# Designing a minibinder against a Microbacteriaceae transcription initiation protein

The target is a transcription initiation protein from Microbacteriaceae, possibly a single domain of it. The site is a helical surface, which a 74-residue minibinder covers with its β-strands and loops.

Target sequence: MTHYLISFPSEAMVLSEEDFAIVVDTSHDVVREMRDAGVLVFAGGIDEGTPPVRVGADNAVSTGTYPQTVGLTGGFTVIDVATREEAVQWAARVAAGCRCTQELRAFHPDDLSRP

Starting binder: GVYVETKKWKYLVLNLEKEEDRKIFKEVLEEIAKSEVEIIDDAVRFKKGNYLVIVRAQIIRGKTYVVVRWRLLN

Backbone model:
């Protein structure tokens, strides 16, 4: 069993506001399918209305992101599946529901990350 | 409104900034009021004839949209 990250940046989803409203339903249908199949760990969209901050070990807070993560926006889904082939199949279903190509990344196994 | 079909569902998207869409939304609300409704995941679900109807509202960039989706019951 491995955790996989399925994600896309907001810029990858190019839709009219009306089509976006539909994609909210079709993407949530896929999330429900993941939950019903028992593979869903988390799904969420970044709240772009809340600007990101960097937080230091001393609790210092500064506005903005690292330069490399300025585009770390959009939707994120974490699943727990037995094989990469299963993860690809779920990512393809998410891509259909969101109407945009999904990035797929694997997490290292870590017992502390168990639900 | 904007009409779209997928394999399973038909969609009508209402932009409540448009008067035409507000008129249609009023008709949708009247239909909801006559129906036995179920609230699931911030949506209203009910039957109309042979159709399952689901209605949901959302805000996109400060505008209110209502998504009406329906499919045949089988």
């Amino acid at each position: 069993m491995t955790h996989y990250l399925i994600s896309f940046p907001s810029e990858a989803m190019v839709l009219s506001e009306e089509d976006f409203a539909i994609v909210v339903d079709t993407s949530h249908d896929v999330v429900r399918e993941m939950r019903d199949a028992g593979v869903l760990v988390f799904a969420g969209g970044i709240d772009e209305g809340t600007p990101p901050v960097r937080v230091g070990a001393d609790n210092a807070v500064s506005t903005g992101t690292y330069p490399q993560t300025v585009g770390l926006t959009g939707g994120f889904t974490v699943i727990d599946v037995a094989t990469r082939e299963e993860a690809v199949q779920w990512a393809a279903r998410v891509a259909a529901g969101c109407r945009c190509t999904q990035e797929l990344r694997a997490f290292h196994p870590d017992d502390l990350s168990r639900p | 409104g904007v009409y779209v079909e997928t394999k399973k569902w038909k969609y009508l998207v209402l932009n409540l900034e448009k008067e035409e869409d507000r008129k249609i939304f009023k008709e949708v609300l009247e239909e909801i009021a006559k129906s036995e409704v179920e609230i699931i995941d911030d949506a209203v679900r009910f039957k109309k004839g042979n159709y399952l109807v689901i209605v949901r509202a959302q805000i996109i960039r400060g505008k209110t949209y209502v998504v009406v989706r329906w499919r045949l019951l089988n």

The site runs from target E17 to R35, mixing acidic residues, a nonpolar patch (F20, A21, I22, V24) and a basic end. All structures and outcomes here are model predictions, with no experimental testing behind them.

Each trial is compared with the template, meaning the best design so far. Replacements are always in the binder.

## Trial 1: V13→I + Q58→H

The pair V13→I + Q58→H ranks worse. In the template, V13 rests against target E18 and I22, and Q58 against target A21 and V24. The variant has no reliable docked structure. Bulkier side chains may fit poorly here, but either replacement could be responsible.

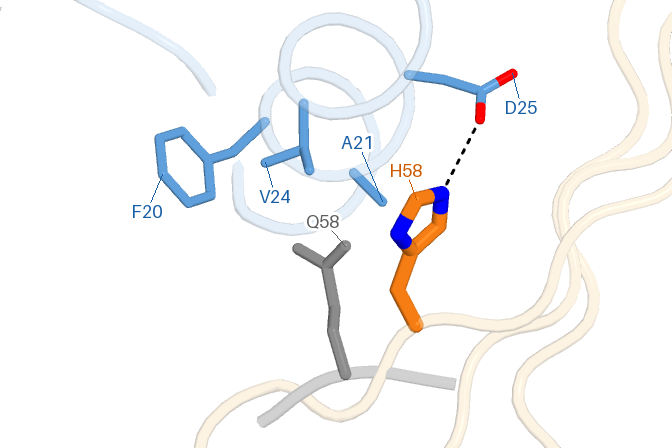
Q58→H near target F20, A21, V24 and D25, with the old side chain gray, the new one orange and target residues blue. Dashes in these pictures mark polar contacts in a single prediction; some don't hold up in repeat predictions, and the text doesn't count them.

## Trial 2: V37→P + R45→W

With V37→P + R45→W, the design ranks far better and becomes the template. Loop position 37 makes no lasting target contact either way. R45 makes none either, whereas W45 grazes target R32, and binder R69 gains a salt bridge to target D25. Removing a positive charge near R32 may help, as may stiffening the loop with proline; their effects cannot be separated.

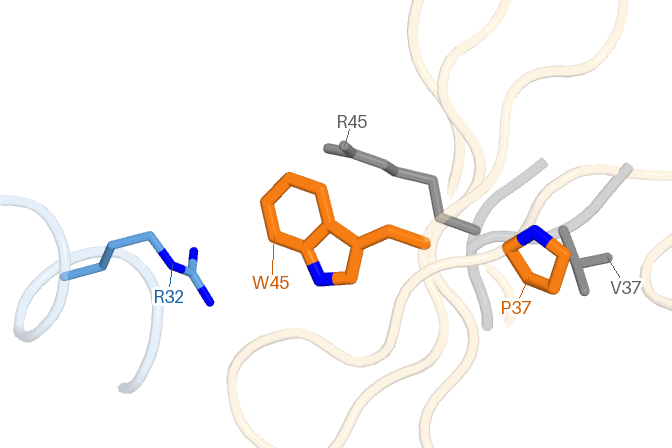
R45→W and V37→P, with target R32.

## Trial 3: D41→E + Y65→H

D41→E + Y65→H is predicted to be very damaging. E41 keeps the salt bridge to target R32. However, Y65 hydrogen-bonds to target E17 and lies against E17 and E18, while H65 only brushes E17. Binder R69 also loses its bridge to D25. Poorer packing at 65 is a plausible cause, though the longer acid at 41 may contribute.

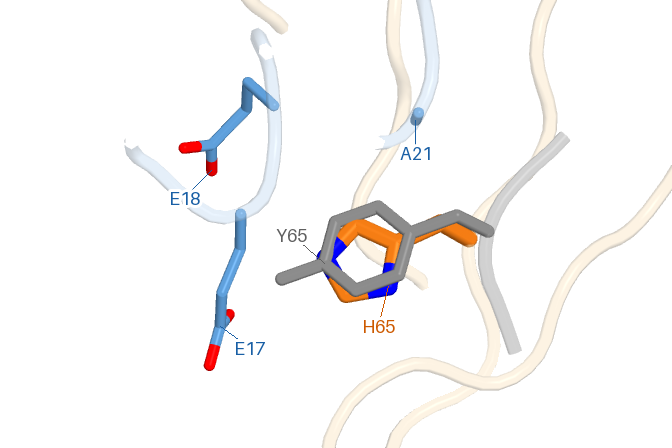
Y65→H beside target E17, E18 and A21.

## Trial 4: V4→L + V13→P

The variant with V4→L + V13→P ranks far worse. The binder shifts: position 4 leaves target I22 for V30 and E33. P13 still touches target E18 and I22, but binder V2 loses E18, and I60 and R61 stop packing against E17. New contacts elsewhere evidently do not compensate. Proline lacks the backbone NH used in strand pairing, so it may distort the sheet.

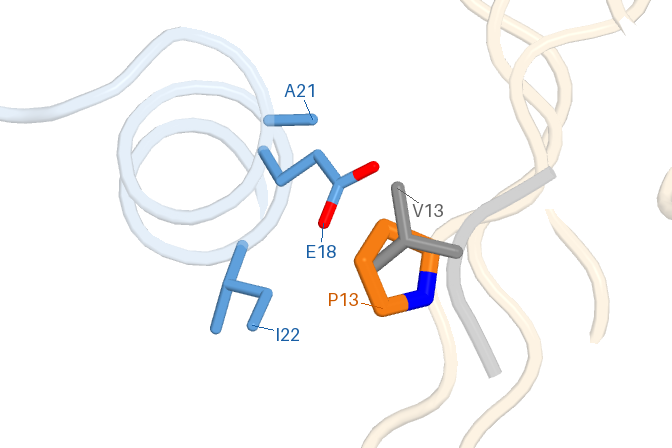
V13→P near target E18, A21 and I22.

## Trial 5: G1→P + D42→G

G1→P + D42→G ranks better, and both replacements enter the template. Neither position holds a steady target contact before or after, so contacts do not explain the gain. Altered backbone flexibility is one possibility.

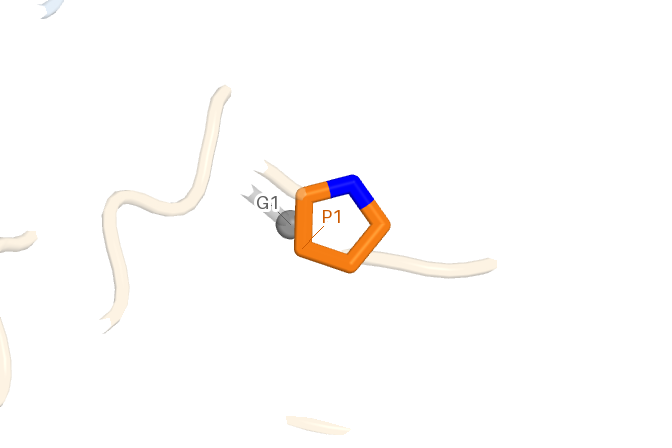
G1→P, with no target residue close enough to draw.

## Trial 6: R56→H + K63→R

Combining R56→H + K63→R is predicted to be severely damaging. In the template, R56 lies across target V24 and H28 and pairs with D25, while K63 pairs with target E17. The variant cannot be placed with confidence. Arginine preserves the charge at 63, so suspicion falls more on the short, mostly neutral histidine.

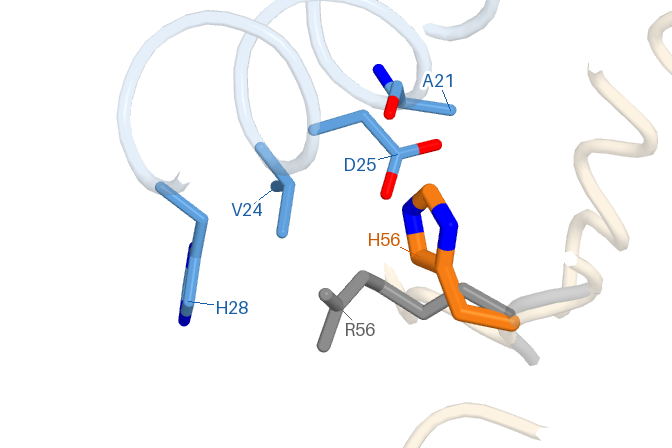
R56→H, laid onto the earlier pose, near target A21, V24, D25 and H28.

## Trial 7: I54→T + R61→K

I54→T + R61→K is predicted to be advantageous and is carried forward. Position 54 has no persistent target contact in either form. K61 still leans on target E17 but lacks the salt bridge R61 makes. That bridge therefore looks dispensable, although the contacts leave the improvement unexplained.

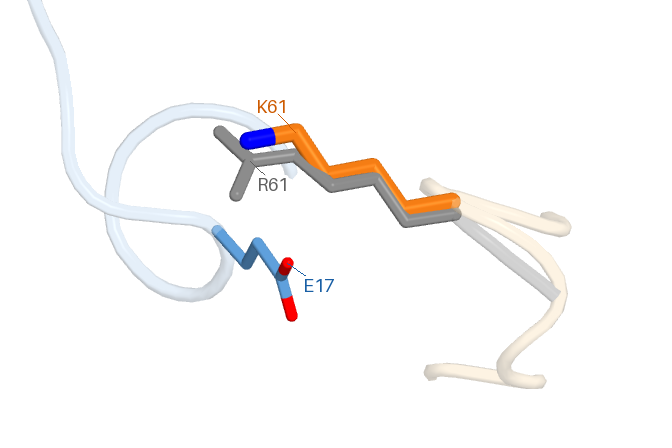
R61→K beside target E17.

## Trial 8: R56→K + K63→M

The design ranks far worse with R56→K + K63→M, and no dependable complex emerges. Lysine keeps the charge at 56 but lacks the broad, flat guanidinium group, which may matter for covering target V24 and H28 while reaching D25. Methionine cannot replace the K63 salt bridge to target E17. Either loss could be decisive.

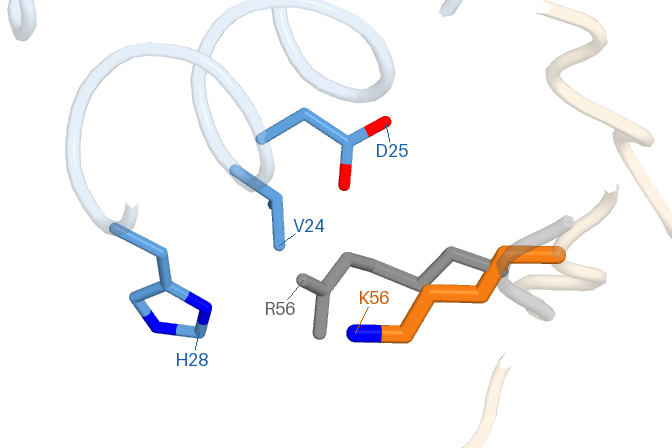
R56→K near target V24, D25 and H28.

## Trial 9: Y11→I + D41→S

Y11→I + D41→S ranks worse. Like the tyrosine, I11 sits against target I22. D41 forms salt bridges with target R32 and R35, whereas S41 only skims H28 and R32. Binder R56 and R69 no longer sit close to the like-charged R32, yet the design still falls back, suggesting that the acid is valuable.

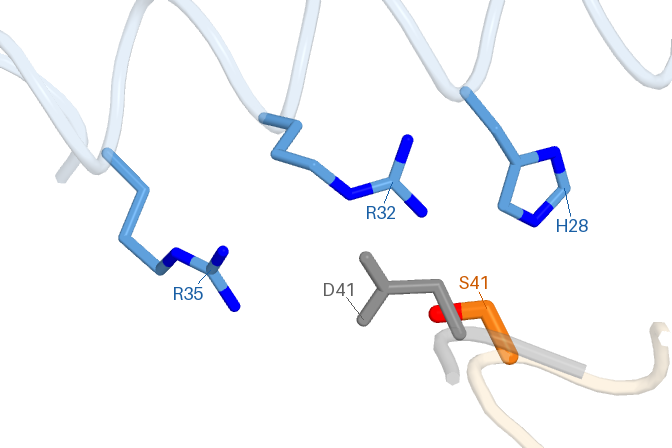
D41→S near target H28, R32 and R35.

## Trial 10: Q58→L + V67→H

For Q58→L + V67→H, the prediction is heavy damage. The template's Q58 hydrogen-bonds to the backbone of target A21 and contacts A21 and V24, while V67 also rests on A21. The variant's placement is uncertain. Leucine cannot make that hydrogen bond, and histidine may crowd the close approach that a small alanine allows.

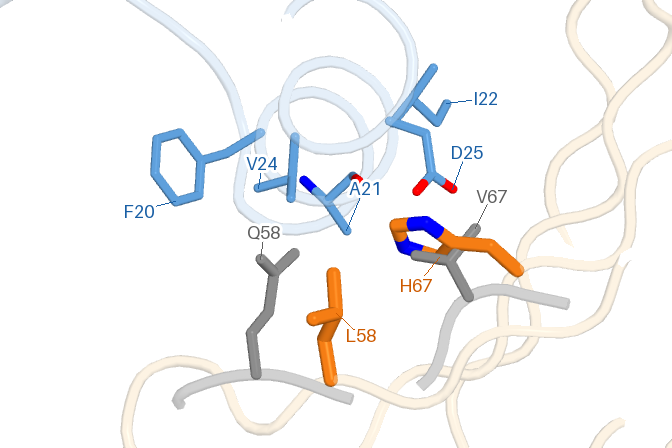
V67→H and Q58→L around target F20, A21, I22, V24 and D25.

## Trial 11: Y11→R + K61→L

Y11→R + K61→L ranks far worse, with no convincing binding arrangement. In the template, Y11 covers target I22 and K61 touches target E17. Arginine would bring charge to a nonpolar contact, while leucine removes a positive charge beside an acid. Both look like poor matches.

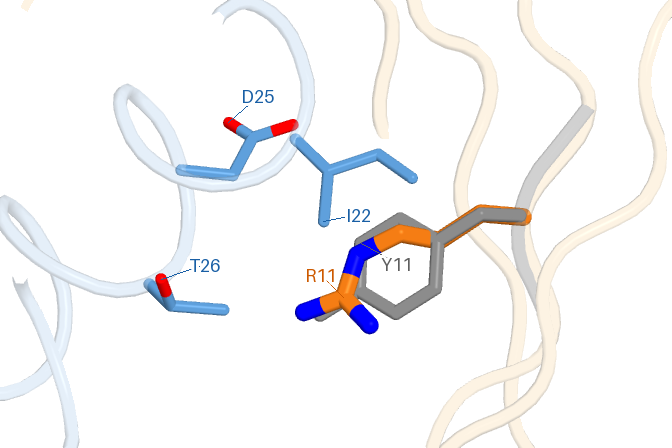
Y11→R, laid onto the earlier pose, near target I22, D25 and T26.

## Trial 12: Y11→F + Y65→L

Y11→F + Y65→L is predicted to be tolerated, ranking about the same, so the template stays. F11 keeps target I22 and adds T26. L65 gives up the hydrogen bond to target E17 and the contact with E18, but nestles against E17 and A21. Packing seems more important than either tyrosine hydroxyl, unless a gain at one position hides a loss at the other.

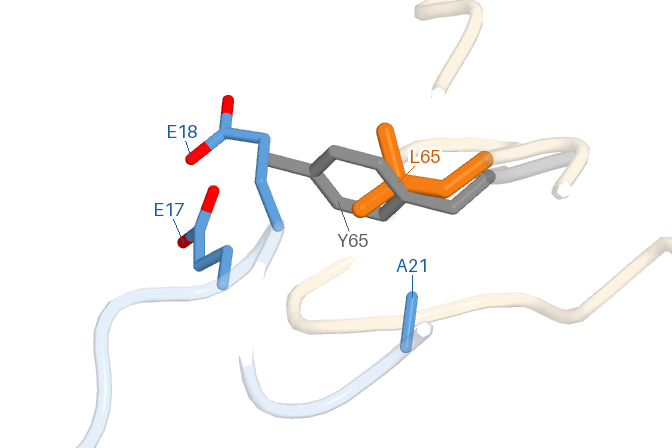
Y65→L beside target E17, E18 and A21.

## Trial 13: V4→L + D41→Y

Introducing V4→L + D41→Y makes the design rank far worse. L4 stays on target I22, but Y41 loses the bridges to target R32 and R35 and finds no stable partner. Binder W45 also leaves R32, and K61 leaves E17. This again suggests a need for the acid, although L4 also appears in the heavy loss of trial 4.

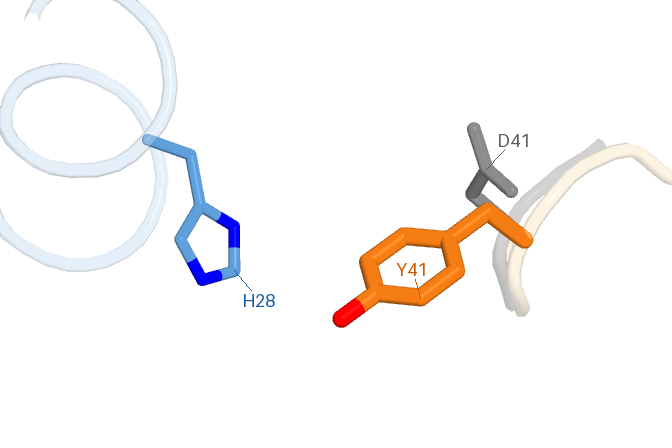
D41→Y near target H28, with the old binder laid onto the new pose.

## Trial 14: R56→E + R69→I

R56→E + R69→I is predicted to be highly damaging, leaving no trustworthy docking. In the template, both arginines pair with target D25, and R69 also with D29. The replacements remove both positive charges and put an acid next to D25. Any relief of repulsion from target R32 is apparently outweighed.

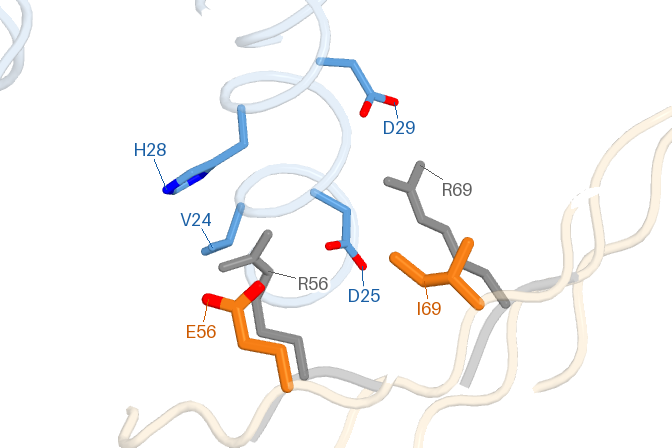
R56→E and R69→I, laid onto the earlier pose, near target V24, D25, H28 and D29.

## Trial 15: V2→N + V13→N

With V2→N + V13→N, the ranking is far worse. V2 packs against target E18, and V13 against E18 and I22. N2 makes only glancing contact, while N13 trades its packing for a hydrogen bond to the E18 backbone. That bond probably cannot repay the lost nonpolar contact, and asparagine also suits strands less well than valine.

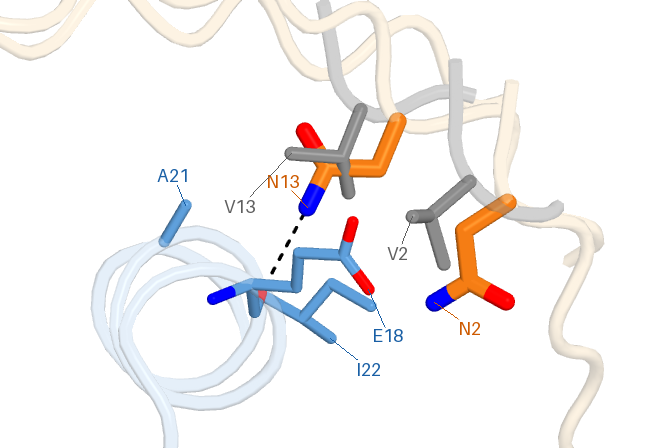
V13→N and V2→N near target E18, A21 and I22.

## Trial 16: V13→Y + K61→N

V13→Y + K61→N ranks far worse, and the variant has no well-defined position on the target. Tyrosine may be too large for the space V13 fills against target E18 and I22. Asparagine is shorter than K61 and offers target E17 no positive charge. The blame cannot be divided between them.

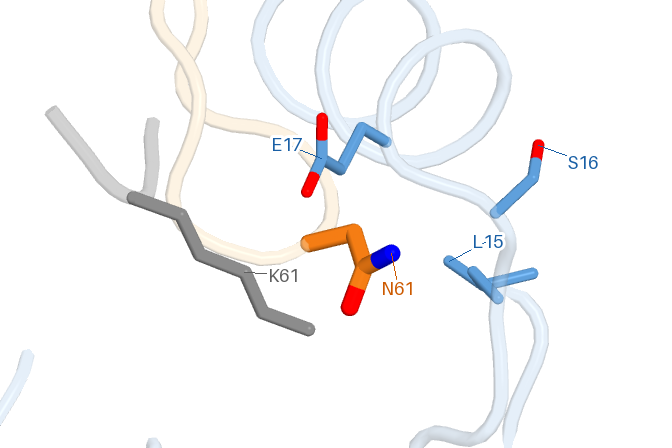
K61→N, laid onto the earlier pose, near target L15, S16 and E17.

## The best design

The template from trial 7 is the best overall, carrying G1→P + V37→P + D42→G + R45→W + I54→T + R61→K. It ranks far better than the start, and its predicted interface is confident.

Final binder: PVYVETKKWKYLVLNLEKEEDRKIFKEVLEEIAKSEPEIIDGAVWFKKGNYLVTVRAQIIKGKTYVVVRWRLLN

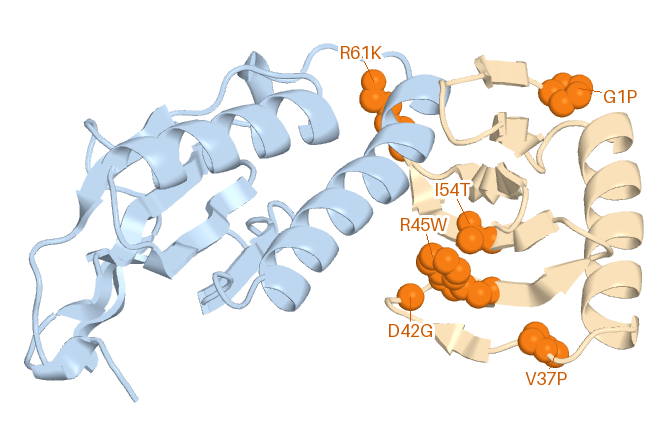
The final complex, with the target pale blue, the binder pale orange and side chains that differ from the start as orange spheres.

## What this target wants from a binder

The predictions favor a nonpolar core with matching charges around it, though paired replacements make single-position conclusions tentative. Binder V2, V4 and V13 supply compact side chains against target E18 and I22, while I60 and V67 cover A21, with I60 also reaching F20. Q58 adds a hydrogen bond to the A21 backbone. Positions 11 and 65 appear to need good packing, from Y or F at 11 and Y or L at 65.

Around that core, the favored pattern is R56 and R69 facing target D25 and D29, K61 and K63 near target E17, and D41 facing target R32 and R35, with W45 against R32.

The predictions argue against removing those charges, substituting lysine or histidine for R56, enlarging the core valines, or putting proline or asparagine at 13. The gains all come from replacements at the edge of the interface or away from it, with the core left intact.